# A minibinder for a Salvia divinorum tRNA methyltransferase

The target is tRNA (guanosine(18)-2'-O)-methyltransferase from Salvia divinorum, possibly a single domain of it.

Target sequence: MESIVATLLSSFRRVPPAAIPAVLDCILTSTAASPSSFFHRLLDEFPHISKDIAHKGEQMDSEWRNSVATYVAVISHFVKKSGPHDMHVFVCSIWIPLLKSIYPCDRELFNEVSSLFLNLLKETNS

Starting binder: MKYTKKELDKKLDEAIDDLTSYKDKHRKIYLDNGDYEGAIDYSSRMTELISALKIYRDNWRKQ

Predicted starting complex, target first:
Amino acid sequence: MESIVATLLSSFRRVPPAAIPAVLDCILTSTAASPSSFFHRLLDEFPHISKDIAHKGEQMDSEWRNSVATYVAVISHFVKKSGPHDMHVFVCSIWIPLLKSIYPCDRELFNEVSSLFLNLLKETNS
Amino acid sequence: MKYTKKELDKKLDEAIDDLTSYKDKHRKIYLDNGDYEGAIDYSSRMTELISALKIYRDNWRKQ
Repeated sequence: MESIVATLLSSFRRVPPAAIPAVLDCILTSTAASPSSFFHRLLDEFPHISKDIAHKGEQMDSEWRNSVATYVAVISHFVKKSGPHDMHVFVCSIWIPLLKSIYPCDRELFNEVSSLFLNLLKETNS
Repeated sequence: MKYTKKELDKKLDEAIDDLTSYKDKHRKIYLDNGDYEGAIDYSSRMTELISALKIYRDNWRKQ
């Protein structure tokens, strides 16, 4: 079992990006699982993902870029439903390190990830 | 989760300072490459992110 990112790609390969939030909400309803439990499972995978980003960050690979973007989109969806403590953990433990590991080598991925983060913070701040 | 509220607050302050320094330092990468539009776009986006983080920090401290 390589990584949760590979599983997410396989699971969402046929799902339009705009439909991913609705699919994730259906998963939450179907499993009766809390958003926090999914967030923490995804959080546990971040050290492996961070290591992979460090090894590939300067190499332009669309598959790798899609994997990282999918991971960020999915974990962001769960964390915004999890509550303020989980949000704080996410900001400090994943978001800040992730932004620093992507830049400066991948402007496209940086723009996509930073837009997700900005939208998440704007919703949290409202 | 493995951090206290106080430790997370300190990490957030450090992260904001770090990103502010990163903004200025890495803006120069675009300028050195001759990508002036990219430098402006990057600086604008980072400024927006840092501003949102500062609001988030202020709201967190009010809890």

All structures here are predictions, and each effect comes from comparing modelled interfaces rather than from measurement.

## The first helix and the middle of the second

L8A/Y30E ranks about level with the starting binder, which remains the parent sequence. A8 still touches target H88 but gives up leucine's contact with C92. E30 replaces tyrosine's packing against target R107 with a salt bridge and adds a hydrogen bond to Y103. These polar gains may offset the thinner packing along the first helix.

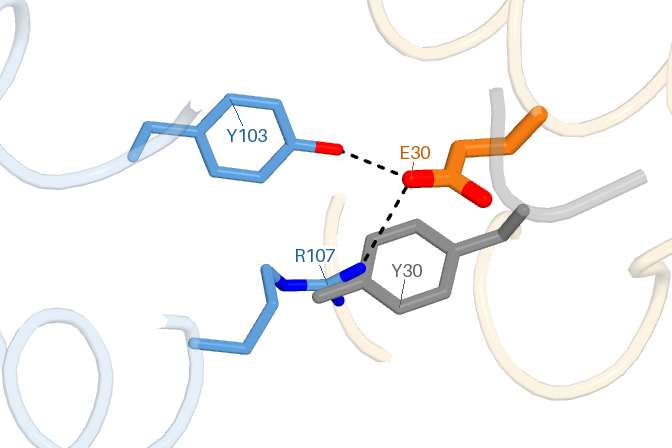
Y30E beside target Y103 and R107, with the old side chain gray, the new one orange and target residues blue. Here and below, any dashes link polar atoms that lie close in one sampled model; the description keeps to bonds found in a majority of the models.

M1Y/L49R is predicted to bind more weakly. The binder's first residue loses target H40. In the second helix, L49 lies against target S114, F117 and L118, whereas arginine trades F117 for W95 and hydrogen-bonds to S114 and S115. A long, charged side chain may suit this largely nonpolar patch poorly.

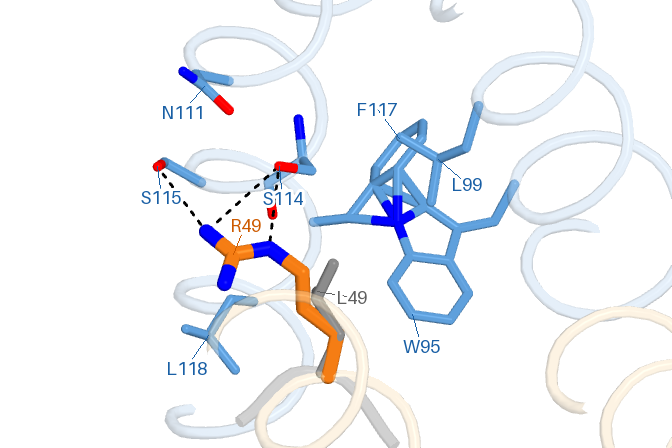
L49R among target W95, S114, S115, F117 and L118.

With L12K/R45T, the modelled interface deteriorates. Position 12 shifts from target H88 to C92. R45 packs against target F110 and N111 and hydrogen-bonds to N111 and S115, while threonine only grazes S114. Lost reach is a plausible cause, though the new charge at 12 may contribute.

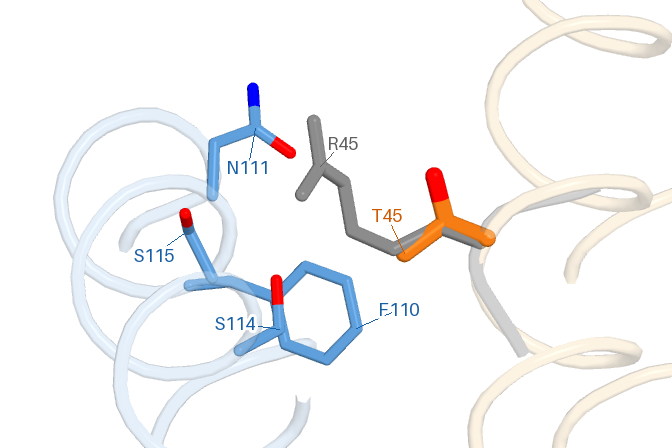
R45T near target F110, N111, S114 and S115.

## Around target H88 and W95

Y56M/Q63L leaves the ranking essentially unchanged, so the parent sequence stays. Binder Y56 spans target M87, H88, V91, L121 and T124 and hydrogen-bonds to H88. Methionine keeps only the packing with H88 and V91, and neither residue at 63 holds a steady contact. A flexible hydrophobic side chain apparently suffices at 56, perhaps helped by new binder contacts with target H85.

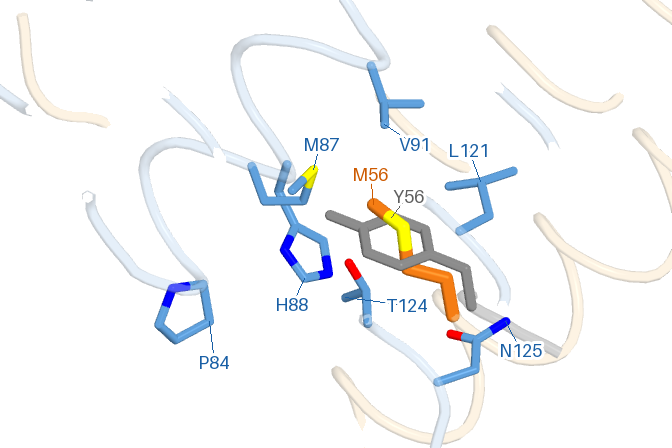
Y56M facing target M87, H88, V91, L121 and T124.

The predicted effect of L12A/L19F/L53I is strongly negative, and no reliable binding pose emerges. In the parent sequence, these leucines meet target H88, I96 and L121, respectively. Shrinking one, enlarging another and branching the third near the backbone may spoil the fit of both helices.

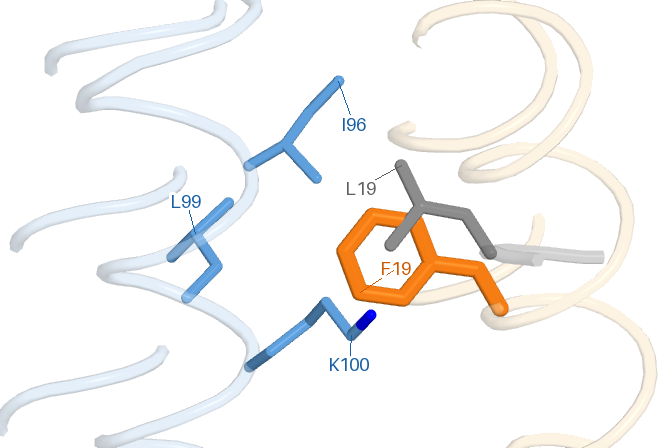
L19F near target I96, L99 and K100.

Y42L/W60F has a neutral predicted effect and is not kept. Position 42 moves from target F110 to Y103, and the smaller ring at 60 holds H88 while releasing P84. Both sites seem to tolerate a smaller hydrophobic residue.

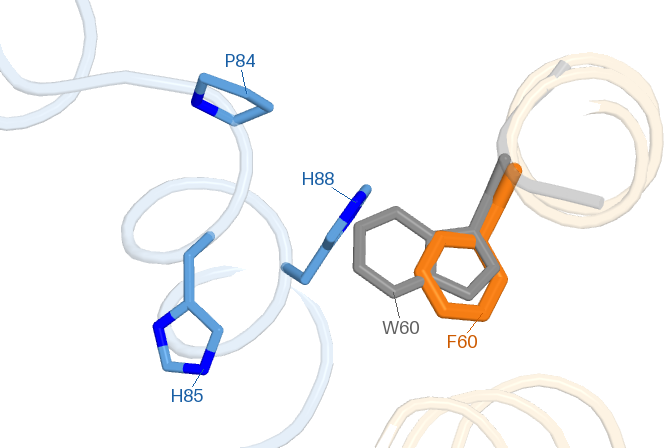
W60F beside target P84, H85 and H88.

M1V/H26Y/L49Y ranks worse. V1 loses target H40, while Y26 reaches Y103 and P104, where histidine has no steady contact. Y49 meets target W95 and S114 but leaves F117 and L118, and nearby binder R45 loses packing. Both replacements of L49 give up F117, suggesting that leucine fits better, although both variants also change M1.

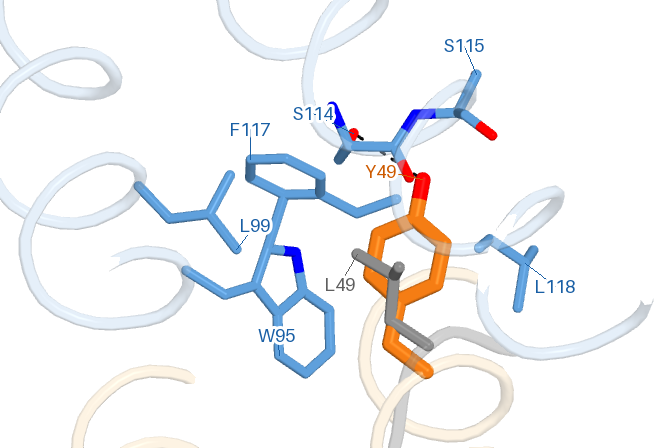
L49Y among target W95, S114, F117 and L118.

## The Y103–F110 patch and the helix ends

Y3V/Y30V makes little difference to the ranking and is set aside. V3 drops tyrosine's faint contacts with target H85 and S93. V30 rests against target P104 instead of R107, and binder N33 picks up C105. Position 30 appears permissive, with different chemistries finding different partners.

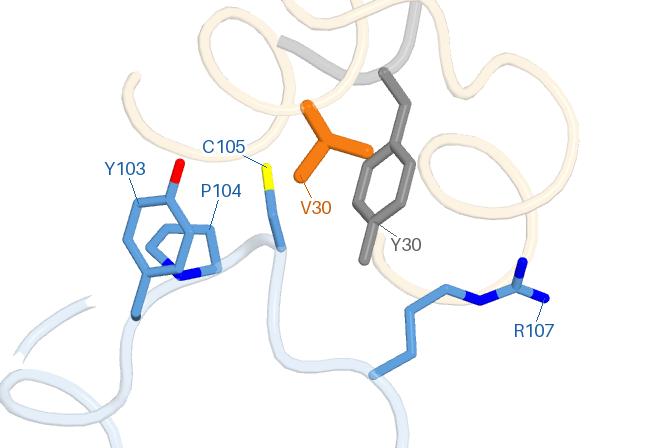
Y30V near target Y103, P104, C105 and R107.

M1G/D35W/Y56P is predicted to bind far more weakly, with no dependable pose. The mutations remove the methionine that touches target H40, the aspartate paired with R107 and the tyrosine against H88. Proline lacks a backbone amide hydrogen and may distort the second helix, though its effect is not isolated.

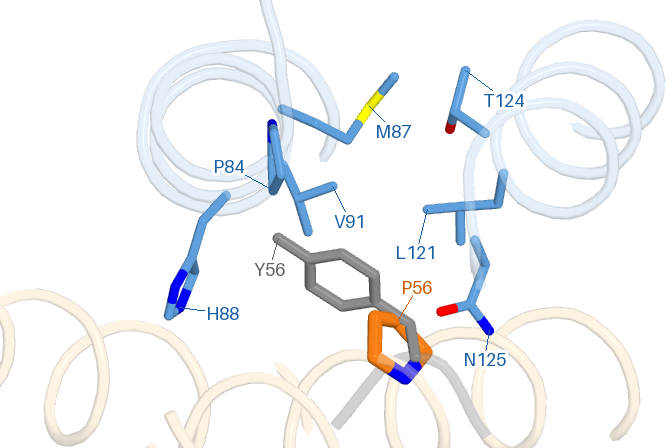
Y56P near target M87, H88, V91 and L121.

For G38E/Y42F/W60F, the modelled interface improves, and this variant becomes the parent sequence. F42 packs against target Y103 as well as F110. E38 has no steady partner, where glycine brushes target R107, and F60 retains H88. Binder Y22 now reaches target Y103, and Y30 hydrogen-bonds to Y103 and R107, although D35 loses its salt bridge. Closer aromatic packing may explain the gain, or glutamate may steady the helix better than glycine. W60F also appears in a neutral variant, so it seems unlikely to be sufficient.

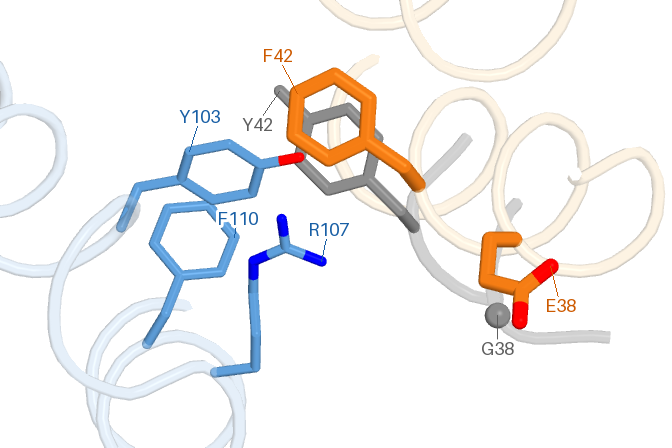
Y42F and G38E beside target Y103, R107 and F110.

## Around target L121 and N125

I55S/Y56Q ranks far worse than the new parent sequence, and the model cannot place it with confidence. Binder I55 packs against target N125, next to the broad footprint of Y56. Making both polar probably leaves too little nonpolar surface to cover target V91 and L121.

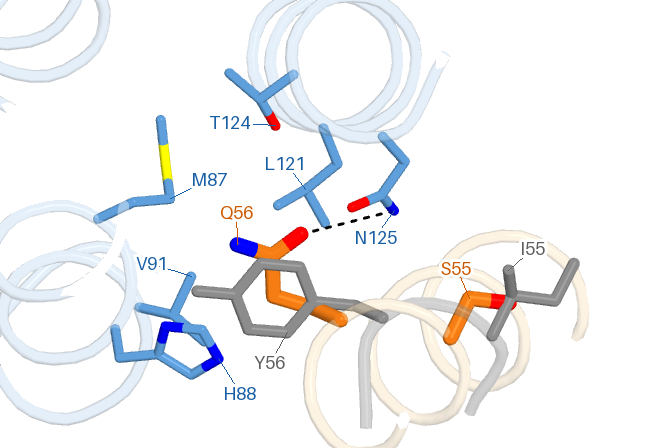
Y56Q and I55S near target H88, V91, L121 and N125.

The modelled interface deteriorates sharply with A52Y/N59S. Tyrosine keeps alanine's contacts with target L121 and N125 and adds L118 and K122, while S59 loses only a slight touch on N125. These contacts do not explain the drop.

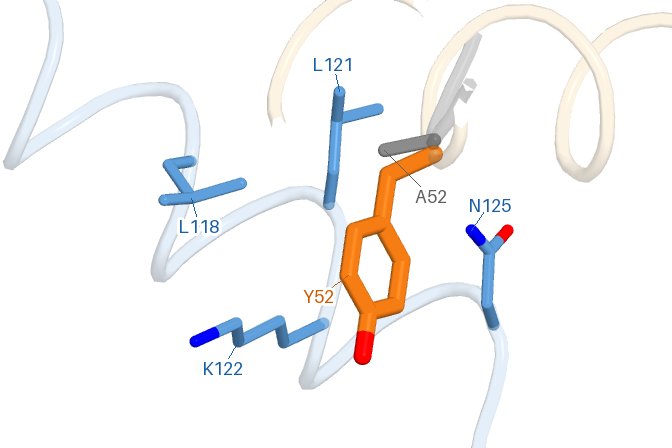
A52Y against target L118, L121, K122 and N125.

Y22F/A52Q is predicted to bind more tightly and is carried forward as the parent sequence. F22 keeps target K100 and Y103 and also reaches F110, so losing the hydroxyl may let the ring settle into the aromatic patch. Q52 extends alanine's packing from target L121 to L118 and K122 and adds a side-chain hydrogen bond to N125. Its flexible stem and amide tip seem suited to this mixed surface, but either mutation could supply the gain.

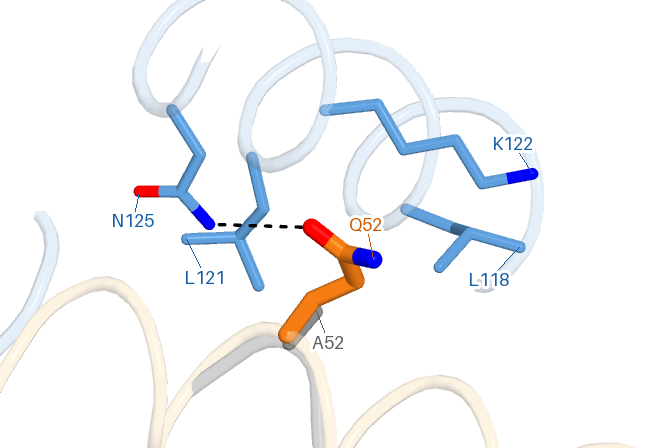
A52Q against target L118, L121, K122 and N125.

## Across both helices

F22Y/R45I/N59R has a large negative predicted effect. The restored tyrosine touches only target Y103, losing K100 and F110. I45 packs against target F110 but abandons arginine's hydrogen bond to N111. R59 goes beyond asparagine's light contact and bonds to the backbone of target N125. The losses at 22 and 45 may outweigh this, although the other variant altering N59 also falls sharply.

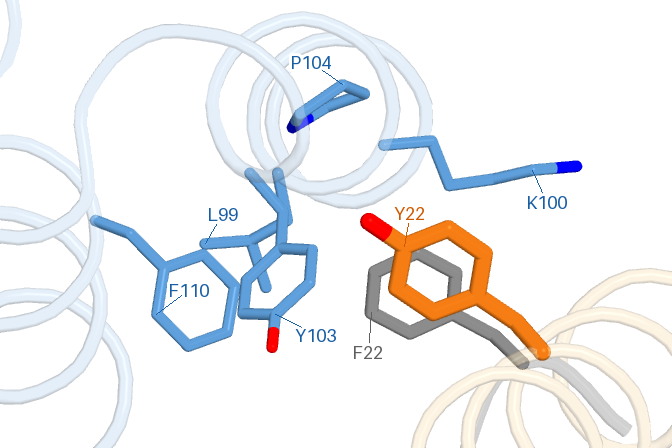
F22Y near target K100, Y103 and F110.

A15R/R45E/Y56E ranks much worse and yields no trustworthy pose. It puts a bulky cation where alanine skims target I96, reverses the charge facing N111 and places a carboxylate by V91 and L121. Burying charge against these nonpolar residues would likely be costly.

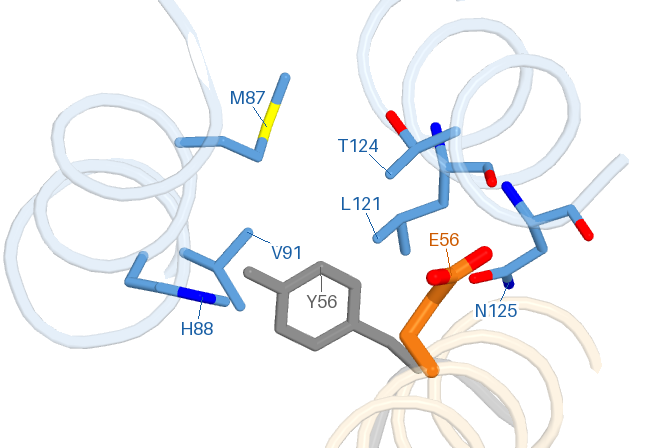
Y56E laid onto the earlier design's pose, near target M87, H88, V91 and L121.

The predicted effect of A15V/L19F/Q52L is negative, so the parent sequence stands. V15 meets target C92 rather than skimming I96, and F19 adds L99 to leucine's contacts with W95 and I96. L52 preserves glutamine's packing but cannot form its side-chain hydrogen bond to target N125. That loss may matter, as may crowding at 19, since both variants carrying L19F rank worse.

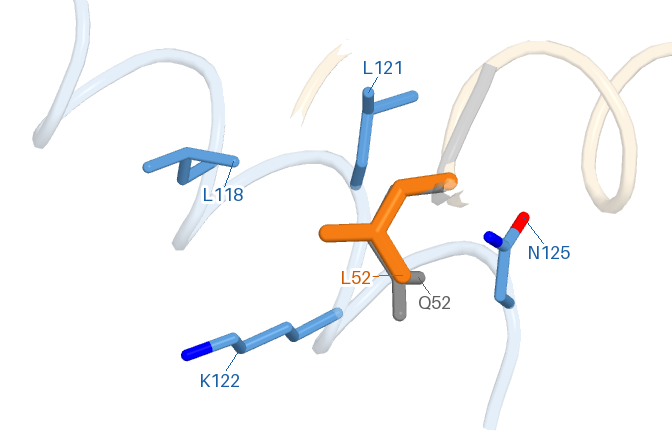
Q52L against target L118, L121, K122 and N125.

## The resulting complex

The best design carries Y22F/G38E/Y42F/A52Q/W60F. It ranks far better than the starting binder, with a confidently predicted interface.

Final sequence: MKYTKKELDKKLDEAIDDLTSFKDKHRKIYLDNGDYEEAIDFSSRMTELISQLKIYRDNFRKQ

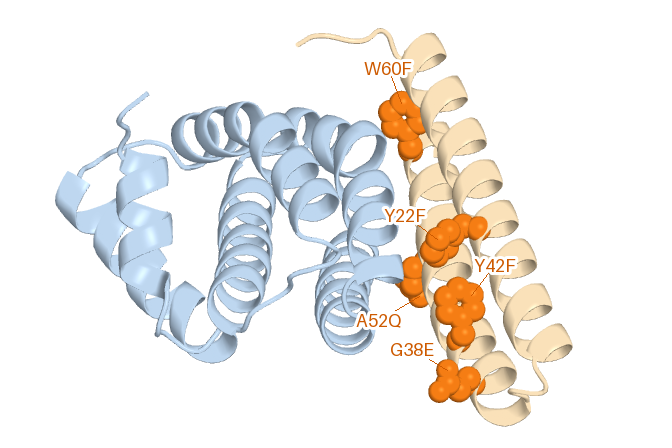
The whole final complex, with the target pale blue, the binder pale orange and side chains that differ from the start as orange spheres.

## What the target wants

The predictions favor a hydrophobic core with polar contacts at its edges, though combined mutations make each preference an inference. Phenylalanines at binder positions 22 and 42 suit target Y103 and F110, while leucines at 19, 49 and 53 gather around target W95. Position 56 appears to need a sizeable hydrophobic side chain against target H88 and V91, with tyrosine or methionine acceptable.

At the edges, the models favor binder Q52 bonding to target N125 and R45 reaching target N111. Salt bridges from binder D18 to target K100 and from binder E48 to target K122 persist but are untested. Binder positions 3, 30, 60 and 63 look tolerant.

The predictions argue against proline or strongly polar residues at 56, shorter side chains at 45, arginine or tyrosine at 49, and aromatic bulk at 19 or 52. Added contacts alone are a poor guide, as several variants gain them and still rank worse.